Scientist: The target is the type III secretion chaperone SycN from Rhodospirillales: MSWFAELVGEFGRSAGIDSLRPGDDGAVQFAFANGDVLFFEEGRDELLVYLLREIPAHEPEIKLRALALCSPERPWPWPVQAGLRGADRLLFLLRLPRREASLSSLEKALDTLLRLHQATRAR

The starting nanobody, numbered sequentially along its chain, is: QVQLQESGGGLVQPGGSLRLSCAASGFTDDIPSMRWYRQAPGEEREFVAFIFGDGSFTNYADSVKGRFTISRDNGKNTLYLQMNSLKPEDTAVYFCVARDSDGNDSWGQGTQVTVSS

The predicted pose of the binder on its target:
Amino acid sequence: MSWFAELVGEFGRSAGIDSLRPGDDGAVQFAFANGDVLFFEEGRDELLVYLLREIPAHEPEIKLRALALCSPERPWPWPVQAGLRGADRLLFLLRLPRREASLSSLEKALDTLLRLHQATRAR
Amino acid sequence: QVQLQESGGGLVQPGGSLRLSCAASGFTDDIPSMRWYRQAPGEEREFVAFIFGDGSFTNYADSVKGRFTISRDNGKNTLYLQMNSLKPEDTAVYFCVARDSDGNDSWGQGTQVTVSS
Repeated sequence: MSWFAELVGEFGRSAGIDSLRPGDDGAVQFAFANGDVLFFEEGRDELLVYLLREIPAHEPEIKLRALALCSPERPWPWPVQAGLRGADRLLFLLRLPRREASLSSLEKALDTLLRLHQATRAR
Repeated sequence: QVQLQESGGGLVQPGGSLRLSCAASGFTDDIPSMRWYRQAPGEEREFVAFIFGDGSFTNYADSVKGRFTISRDNGKNTLYLQMNSLKPEDTAVYFCVARDSDGNDSWGQGTQVTVSS
């Protein structure tokens, strides 16, 4: 059994998601009631964790703040990447080295992604 | 040391409602995630609901979806479980569980919910 499938299964059981497993594209996704979509993906010796959230298409300040939050000078636990899916969906992505991938680090990564999204709307 | 105290349990008729509370104290940091479990007599503990962060992420066991709502207050010191349309099979001791940033779980003492005619 792969380390990725085992970790995702453990997270799913901890969050009450009995059928959390990789899809046909190899990524795991879970849609929350608020419309956010959480993704897990296995990279080369790393865990990719990213969170997609709908944003207003006509608010460029959110996108500018997202870029600023990705600065390597910021004290996030892991390097932060940001991206867009279409005009109205913002994602942040964290890359966790495989040796750091655990249930607790995954929950910390999720908390970090939530804080990143919140920071784009602060002020 | 994290201390958790559940309250709000009681006896209710089928179709009725109850609101459970979980008061958390002894924290030096934010509580990243909390869960409700329940245990009926002679049964294993069963997952009920999950809430993460400021309440942005929630999930429920299939058996309670649409009837139970997990939430937390603005001060983040109290977690709630609103239980509507209660059924006899919801009868159990309900436990609040908090997971700290190191992954350690703390459990409350439990509060009894009994759904009976």

Colleague: All structures and binding effects here are computed, not measured.

Scientist: The first candidate has tyrosine in place of Asp102, a binder CDR3 residue that grazes target Ser104. How would you summarise the predicted effect on binding?

Colleague: Essentially unaltered, so the starting design remains the parent sequence. The tyrosine finds no steady contact, suggesting that this position contributes little.

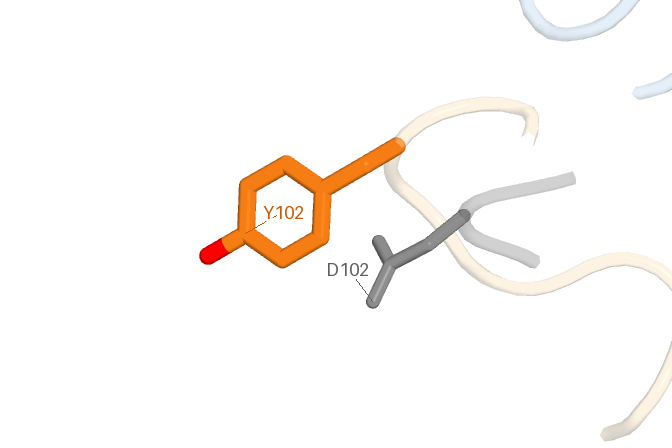
Tyrosine in place of Asp102, with no target residue close enough to draw; close-ups show old side chains in gray, new ones in orange and the target in blue. Throughout, dashed lines are the polar contacts of just the one model drawn; only those that persist from model to model count as bonds in the text.

Scientist: In CDR2, Phe52 rests against target Glu107, Leu110, Asp111 and Leu114. Does aspartate there hurt or help?

Colleague: It hurts predicted binding and is dropped. No reliable pose emerges, but a negative charge probably suits neither the two leucines nor their acidic neighbours.

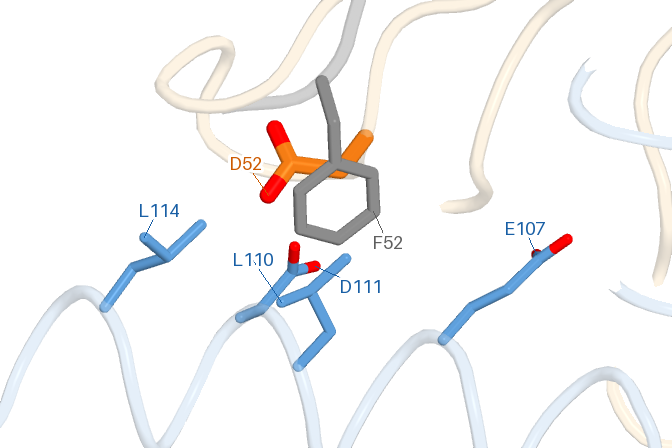
Aspartate in place of Phe52, with target Glu107, Leu110, Asp111 and Leu114.

Scientist: Phe57, also in CDR2, touches target Phe32, Asp36, Leu51, Leu110 and Leu114. Would methionine be a gain or a loss?

Colleague: A predicted gain, giving a new parent sequence. Methionine retains only Phe32, Leu110 and Leu114, yet a flexible chain may fit this hydrophobic patch more comfortably than a rigid ring.

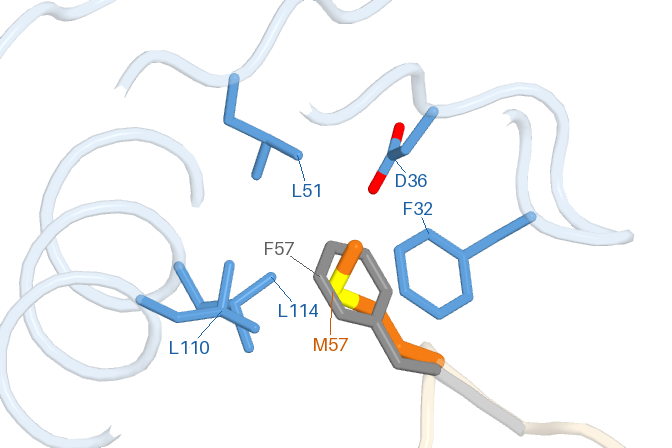
Methionine in place of Phe57, with target Phe32, Asp36, Leu51, Leu110 and Leu114.

Scientist: Binder Arg35 hydrogen-bonds to the backbone of target Ser14 and forms a salt bridge with Glu107. Is it correct that phenylalanine there outperforms the parent sequence?

Colleague: No, it is predicted to bind far worse, so arginine stays. The pose is uncertain, though a nonpolar ring could supply neither interaction.

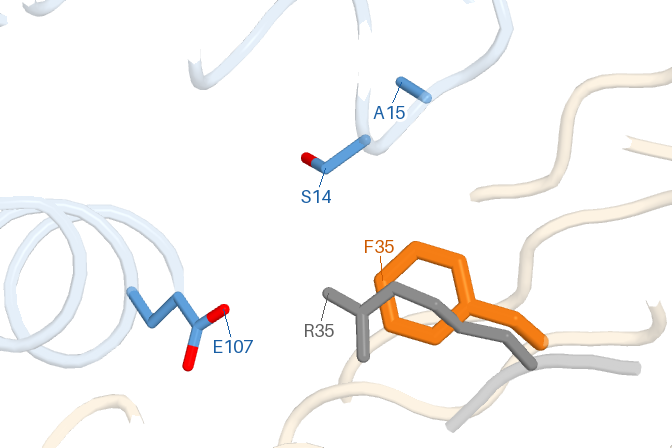
Phenylalanine in place of Arg35, with target Ser14, Ala15 and Glu107.

Scientist: Pro32 in CDR1 just brushes target Glu107 and Asp111. What is the consequence of arginine in its place?

Colleague: Enhanced predicted binding, and the substitution is kept. Arginine lies against target Glu107 and Lys108, and the backbone of binder Ser101 gains a hydrogen bond to Ser104. However, binder Asp30 and Arg35 lose their salt bridges to target Arg115 and Glu107 respectively, and binder Ser33 loses its hydrogen bond to Glu107. Longer reach may help, but the contacts don't fully explain the improvement.

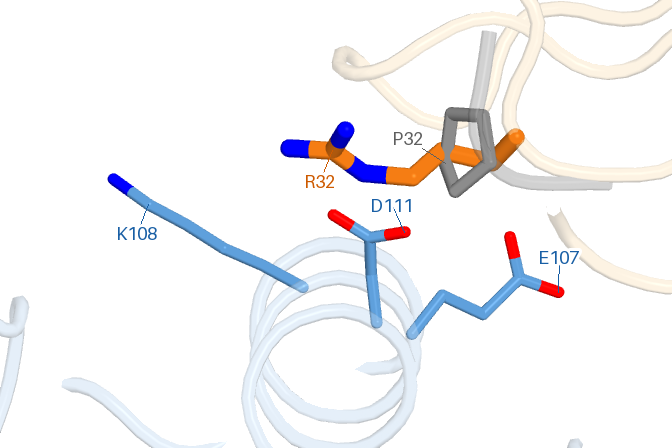
Arginine in place of Pro32, with target Glu107, Lys108 and Asp111.

Scientist: Arg99 in CDR3 forms a salt bridge with target Glu107. Does glutamate in its place help or hurt?

Colleague: It hurts badly in the prediction and is discarded. There is no dependable pose; reversing the charge presumably turns attraction to Glu107 into repulsion.

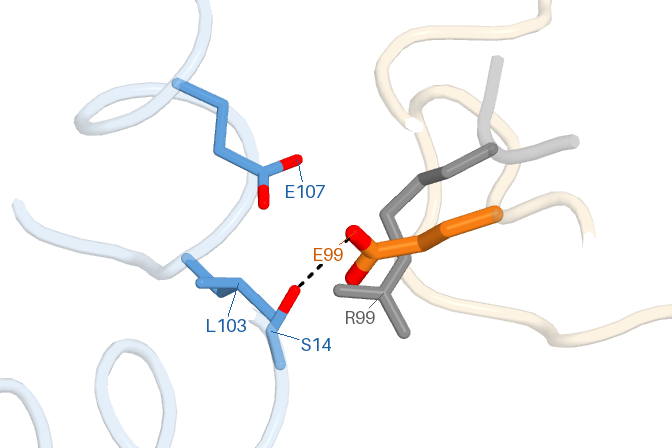
Glutamate in place of Arg99, with target Ser14, Leu103 and Glu107.

Scientist: Back to binder Phe52, against target Glu107, Leu110, Asp111 and Leu114. Is leucine a gain or a loss?

Colleague: Neither is predicted, so phenylalanine stays. Leucine keeps all those contacts except Leu114. Elsewhere, binder Ser33 and Arg35 regain their bonds to Glu107, Met57 loses Leu110, and Arg32 sits near the like charge of target Lys108. Given the aspartate result, hydrophobic character seems more important here than aromaticity.

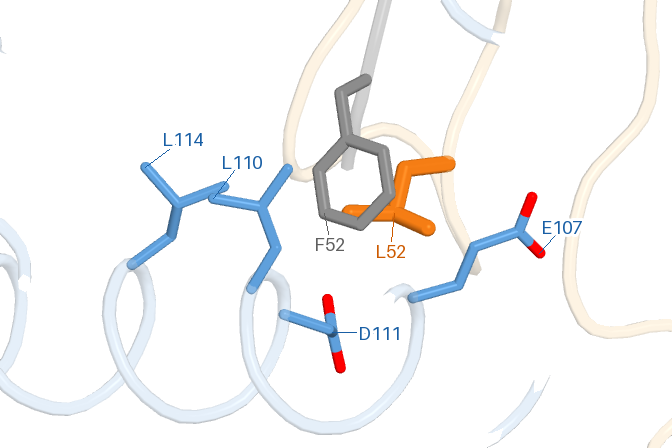
Leucine in place of Phe52, with target Glu107, Leu110, Asp111 and Leu114.

Scientist: Binder Asp102 still only skims target Ser104. Would tryptophan there outperform the parent sequence?

Colleague: No, predicted performance is on par, and aspartate remains. Tryptophan also only skims Ser104, so bulk apparently finds little to engage here.

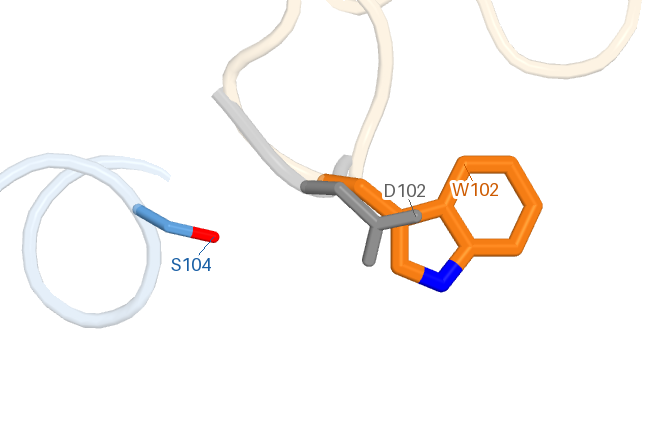
Tryptophan in place of Asp102, with target Ser104.

Scientist: Ser33 in CDR1 now makes only faint contact with target Glu107. What does leucine in its place do to binding?

Colleague: Predicted binding is enhanced, making this the parent sequence. Leucine settles against Glu107, perhaps covering the carbon portion of that side chain more fully than serine can.

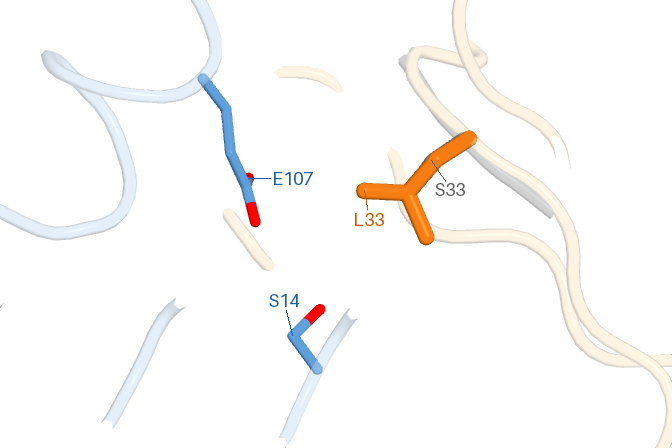
Leucine in place of Ser33, with target Ser14 and Glu107.

Scientist: Binder Met57 contacts target Phe32, Leu110 and Leu114. Does tyrosine there hurt or help?

Colleague: It is predicted to hurt, so methionine stays. Tyrosine adds contacts with target Asn34, Asp36 and Leu51, including a hydrogen bond to Asp36. But binder Ser56 loses its backbone hydrogen bond to Asn34, and Asn59 loses its bond to the backbone of target Gly16. Accommodating the ring may displace the loop.

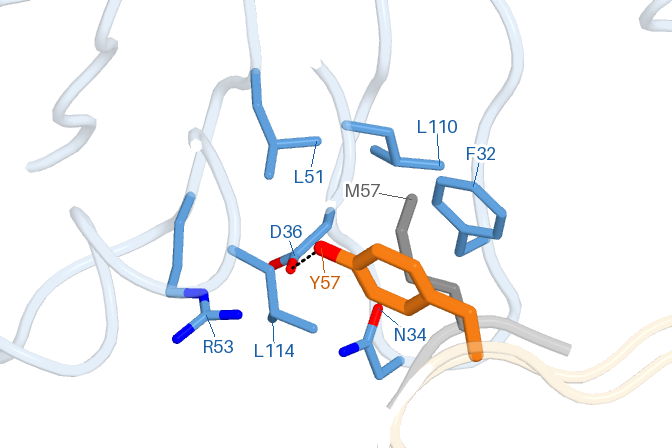
Tyrosine in place of Met57, with target Phe32, Asn34, Asp36, Leu51, Arg53, Leu110 and Leu114.

Scientist: Would glycine in place of binder Leu33, which leans on target Glu107, be a gain or a loss?

Colleague: A predicted loss, and it is set aside. Glycine makes no lasting contact, which supports the idea that leucine usefully fills space.

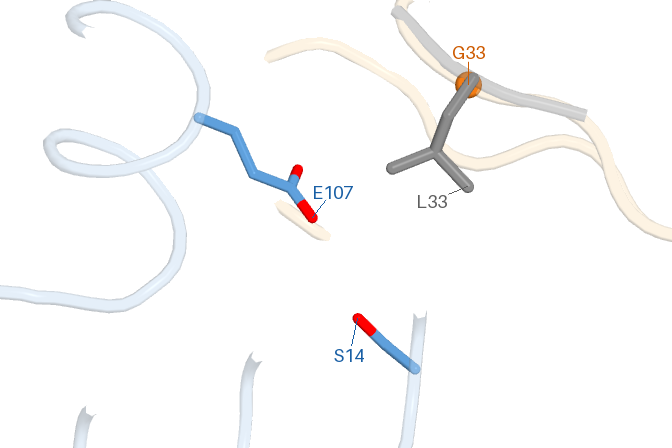
Glycine in place of Leu33, with target Ser14 and Glu107.

Scientist: Does arginine in place of that same Leu33, beside target Glu107, beat the parent sequence?

Colleague: No, its predicted binding falls far short, so leucine stays. Without a trustworthy pose the cause is unclear, but another long, positive side chain might crowd binder Arg32, Arg35 and Arg99. A nearby acid doesn't guarantee a useful salt bridge.

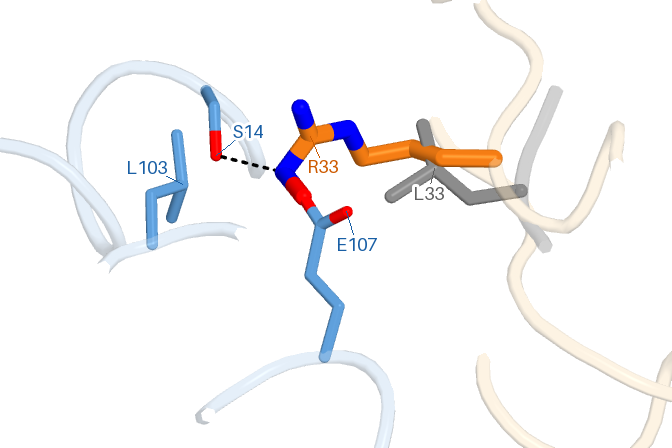
Arginine in place of Leu33, with target Ser14, Leu103 and Glu107.

Scientist: What follows from leucine in place of binder Met57, which sits against target Phe32, Leu110 and Leu114?

Colleague: Stronger predicted binding, and it is carried forward. Leucine keeps those contacts and adds Asp36. Binder Thr58 gains a backbone-to-backbone hydrogen bond with target Ala33, although Asn59 loses its bond to Gly16. A compact hydrophobic side chain may let the loop approach the target's backbone more closely than either ring does.

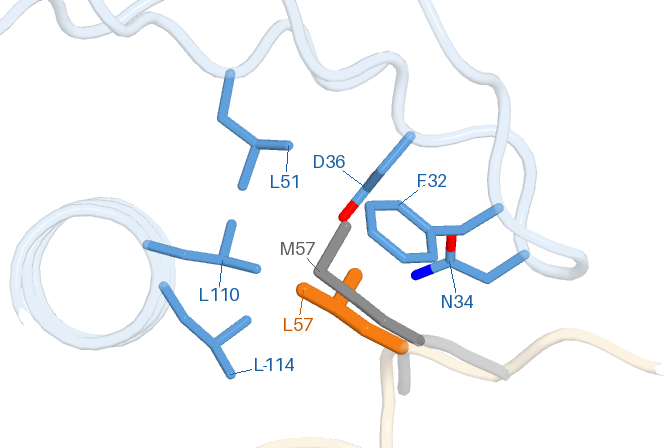
Leucine in place of Met57, with target Phe32, Asn34, Asp36, Leu51, Leu110 and Leu114.

Scientist: In CDR2, Ser56 hydrogen-bonds through its backbone to target Asn34. Does tyrosine there help or hurt?

Colleague: It hurts predicted binding, so serine is retained. Tyrosine preserves that bond and adds another to target Gln118, so the contacts don't account for the decline.

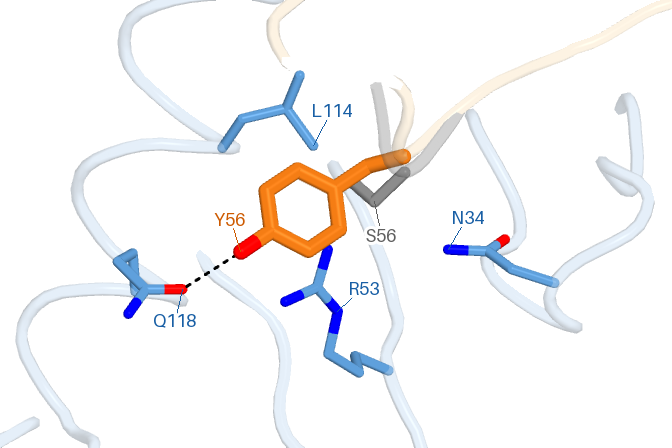
Tyrosine in place of Ser56, with target Asn34, Arg53, Leu114 and Gln118.

Scientist: Gly103 in CDR3 has no consistent contact with the target. Would alanine be a gain or a loss?

Colleague: A predicted gain, and it joins the parent sequence. Alanine nestles against target Leu103 and Ser104. Binder Arg32 also reaches Asp111, while Ser101 loses its backbone hydrogen bond to Ser104. The methyl group probably fills a small gap and may stiffen the loop.

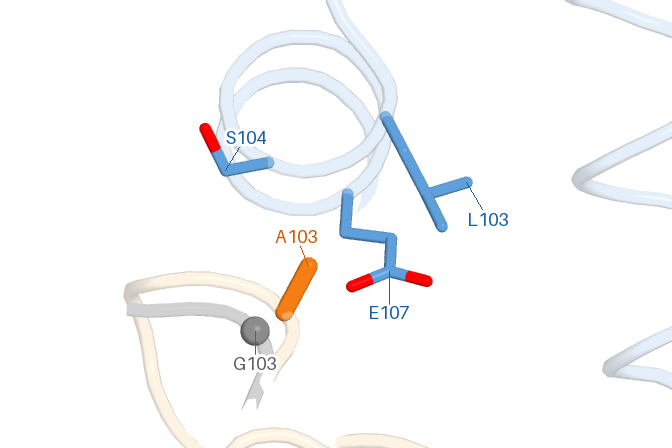
Alanine in place of Gly103, with target Leu103, Ser104 and Glu107.

Scientist: Asn59 in CDR2 hydrogen-bonds to the backbone of target Ala15 and touches Phe30. Does leucine there outperform the parent sequence?

Colleague: No, it is predicted to underperform, and asparagine stays. Leucine contacts target Phe32 instead, and binder Arg32 loses Asp111. The likely cost is the hydrogen bond, which leucine's side chain cannot make.

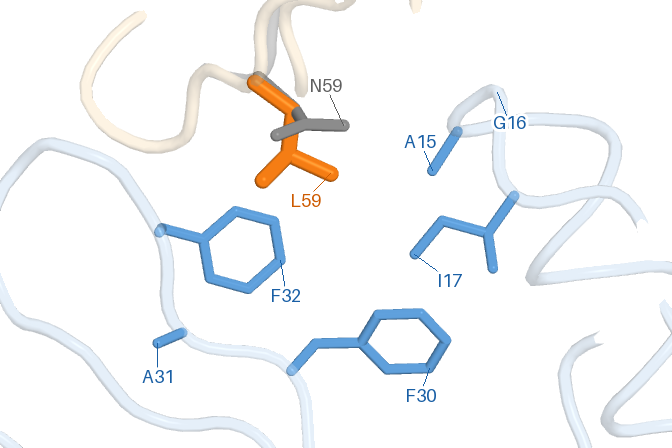
Leucine in place of Asn59, with target Ala15, Gly16, Ile17, Phe30, Ala31 and Phe32.

Scientist: Which design comes out best overall?

Colleague: The one with arginine in place of Pro32, leucine in place of both Ser33 and Phe57, and alanine in place of Gly103. It is predicted to bind far better than the start, with a confidently modelled interface.

Its sequence is: QVQLQESGGGLVQPGGSLRLSCAASGFTDDIRLMRWYRQAPGEEREFVAFIFGDGSLTNYADSVKGRFTISRDNGKNTLYLQMNSLKPEDTAVYFCVARDSDANDSWGQGTQVTVSS

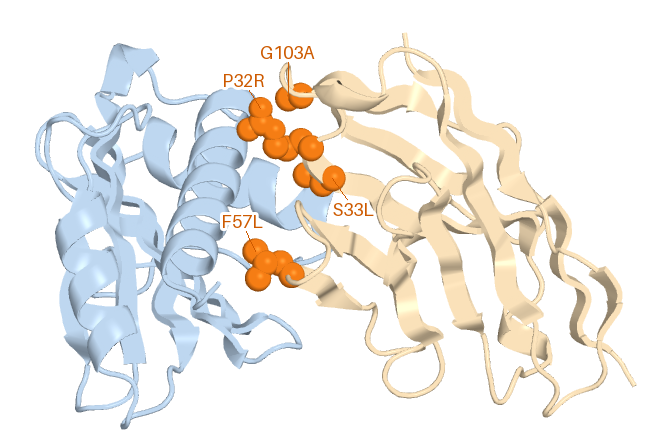
The final complex, with the target pale blue, the binder pale orange and side chains that differ from the start as orange spheres.

Scientist: What does this target want from a binder?

Colleague: The predictions favor hydrophobic side chains over the target's Phe32, Leu110 and Leu114 patch: phenylalanine or leucine at binder position 52, and leucine ahead of methionine or aromatic rings at 57. Binder Phe47 and Phe50 cover target Ala15 throughout, though neither is varied. Alongside these, the backbones of binder Ser56 and Thr58 bond to target Asn34 and Ala33, and Asn59 bonds to Ala15.

Around target Glu107, they favor binder Arg99 for its salt bridge, with Arg32 and Leu33 supplying close contact. Arg35 also seems worth keeping, although its salt bridge comes and goes. Alanine suits binder position 103, while aromatic bulk at 102 makes little difference.

The substitutions to avoid in the binder, on these predictions, are acids at 52 or 99, phenylalanine at 35, glycine or arginine at 33, tyrosine at 56 or 57, and leucine at 59.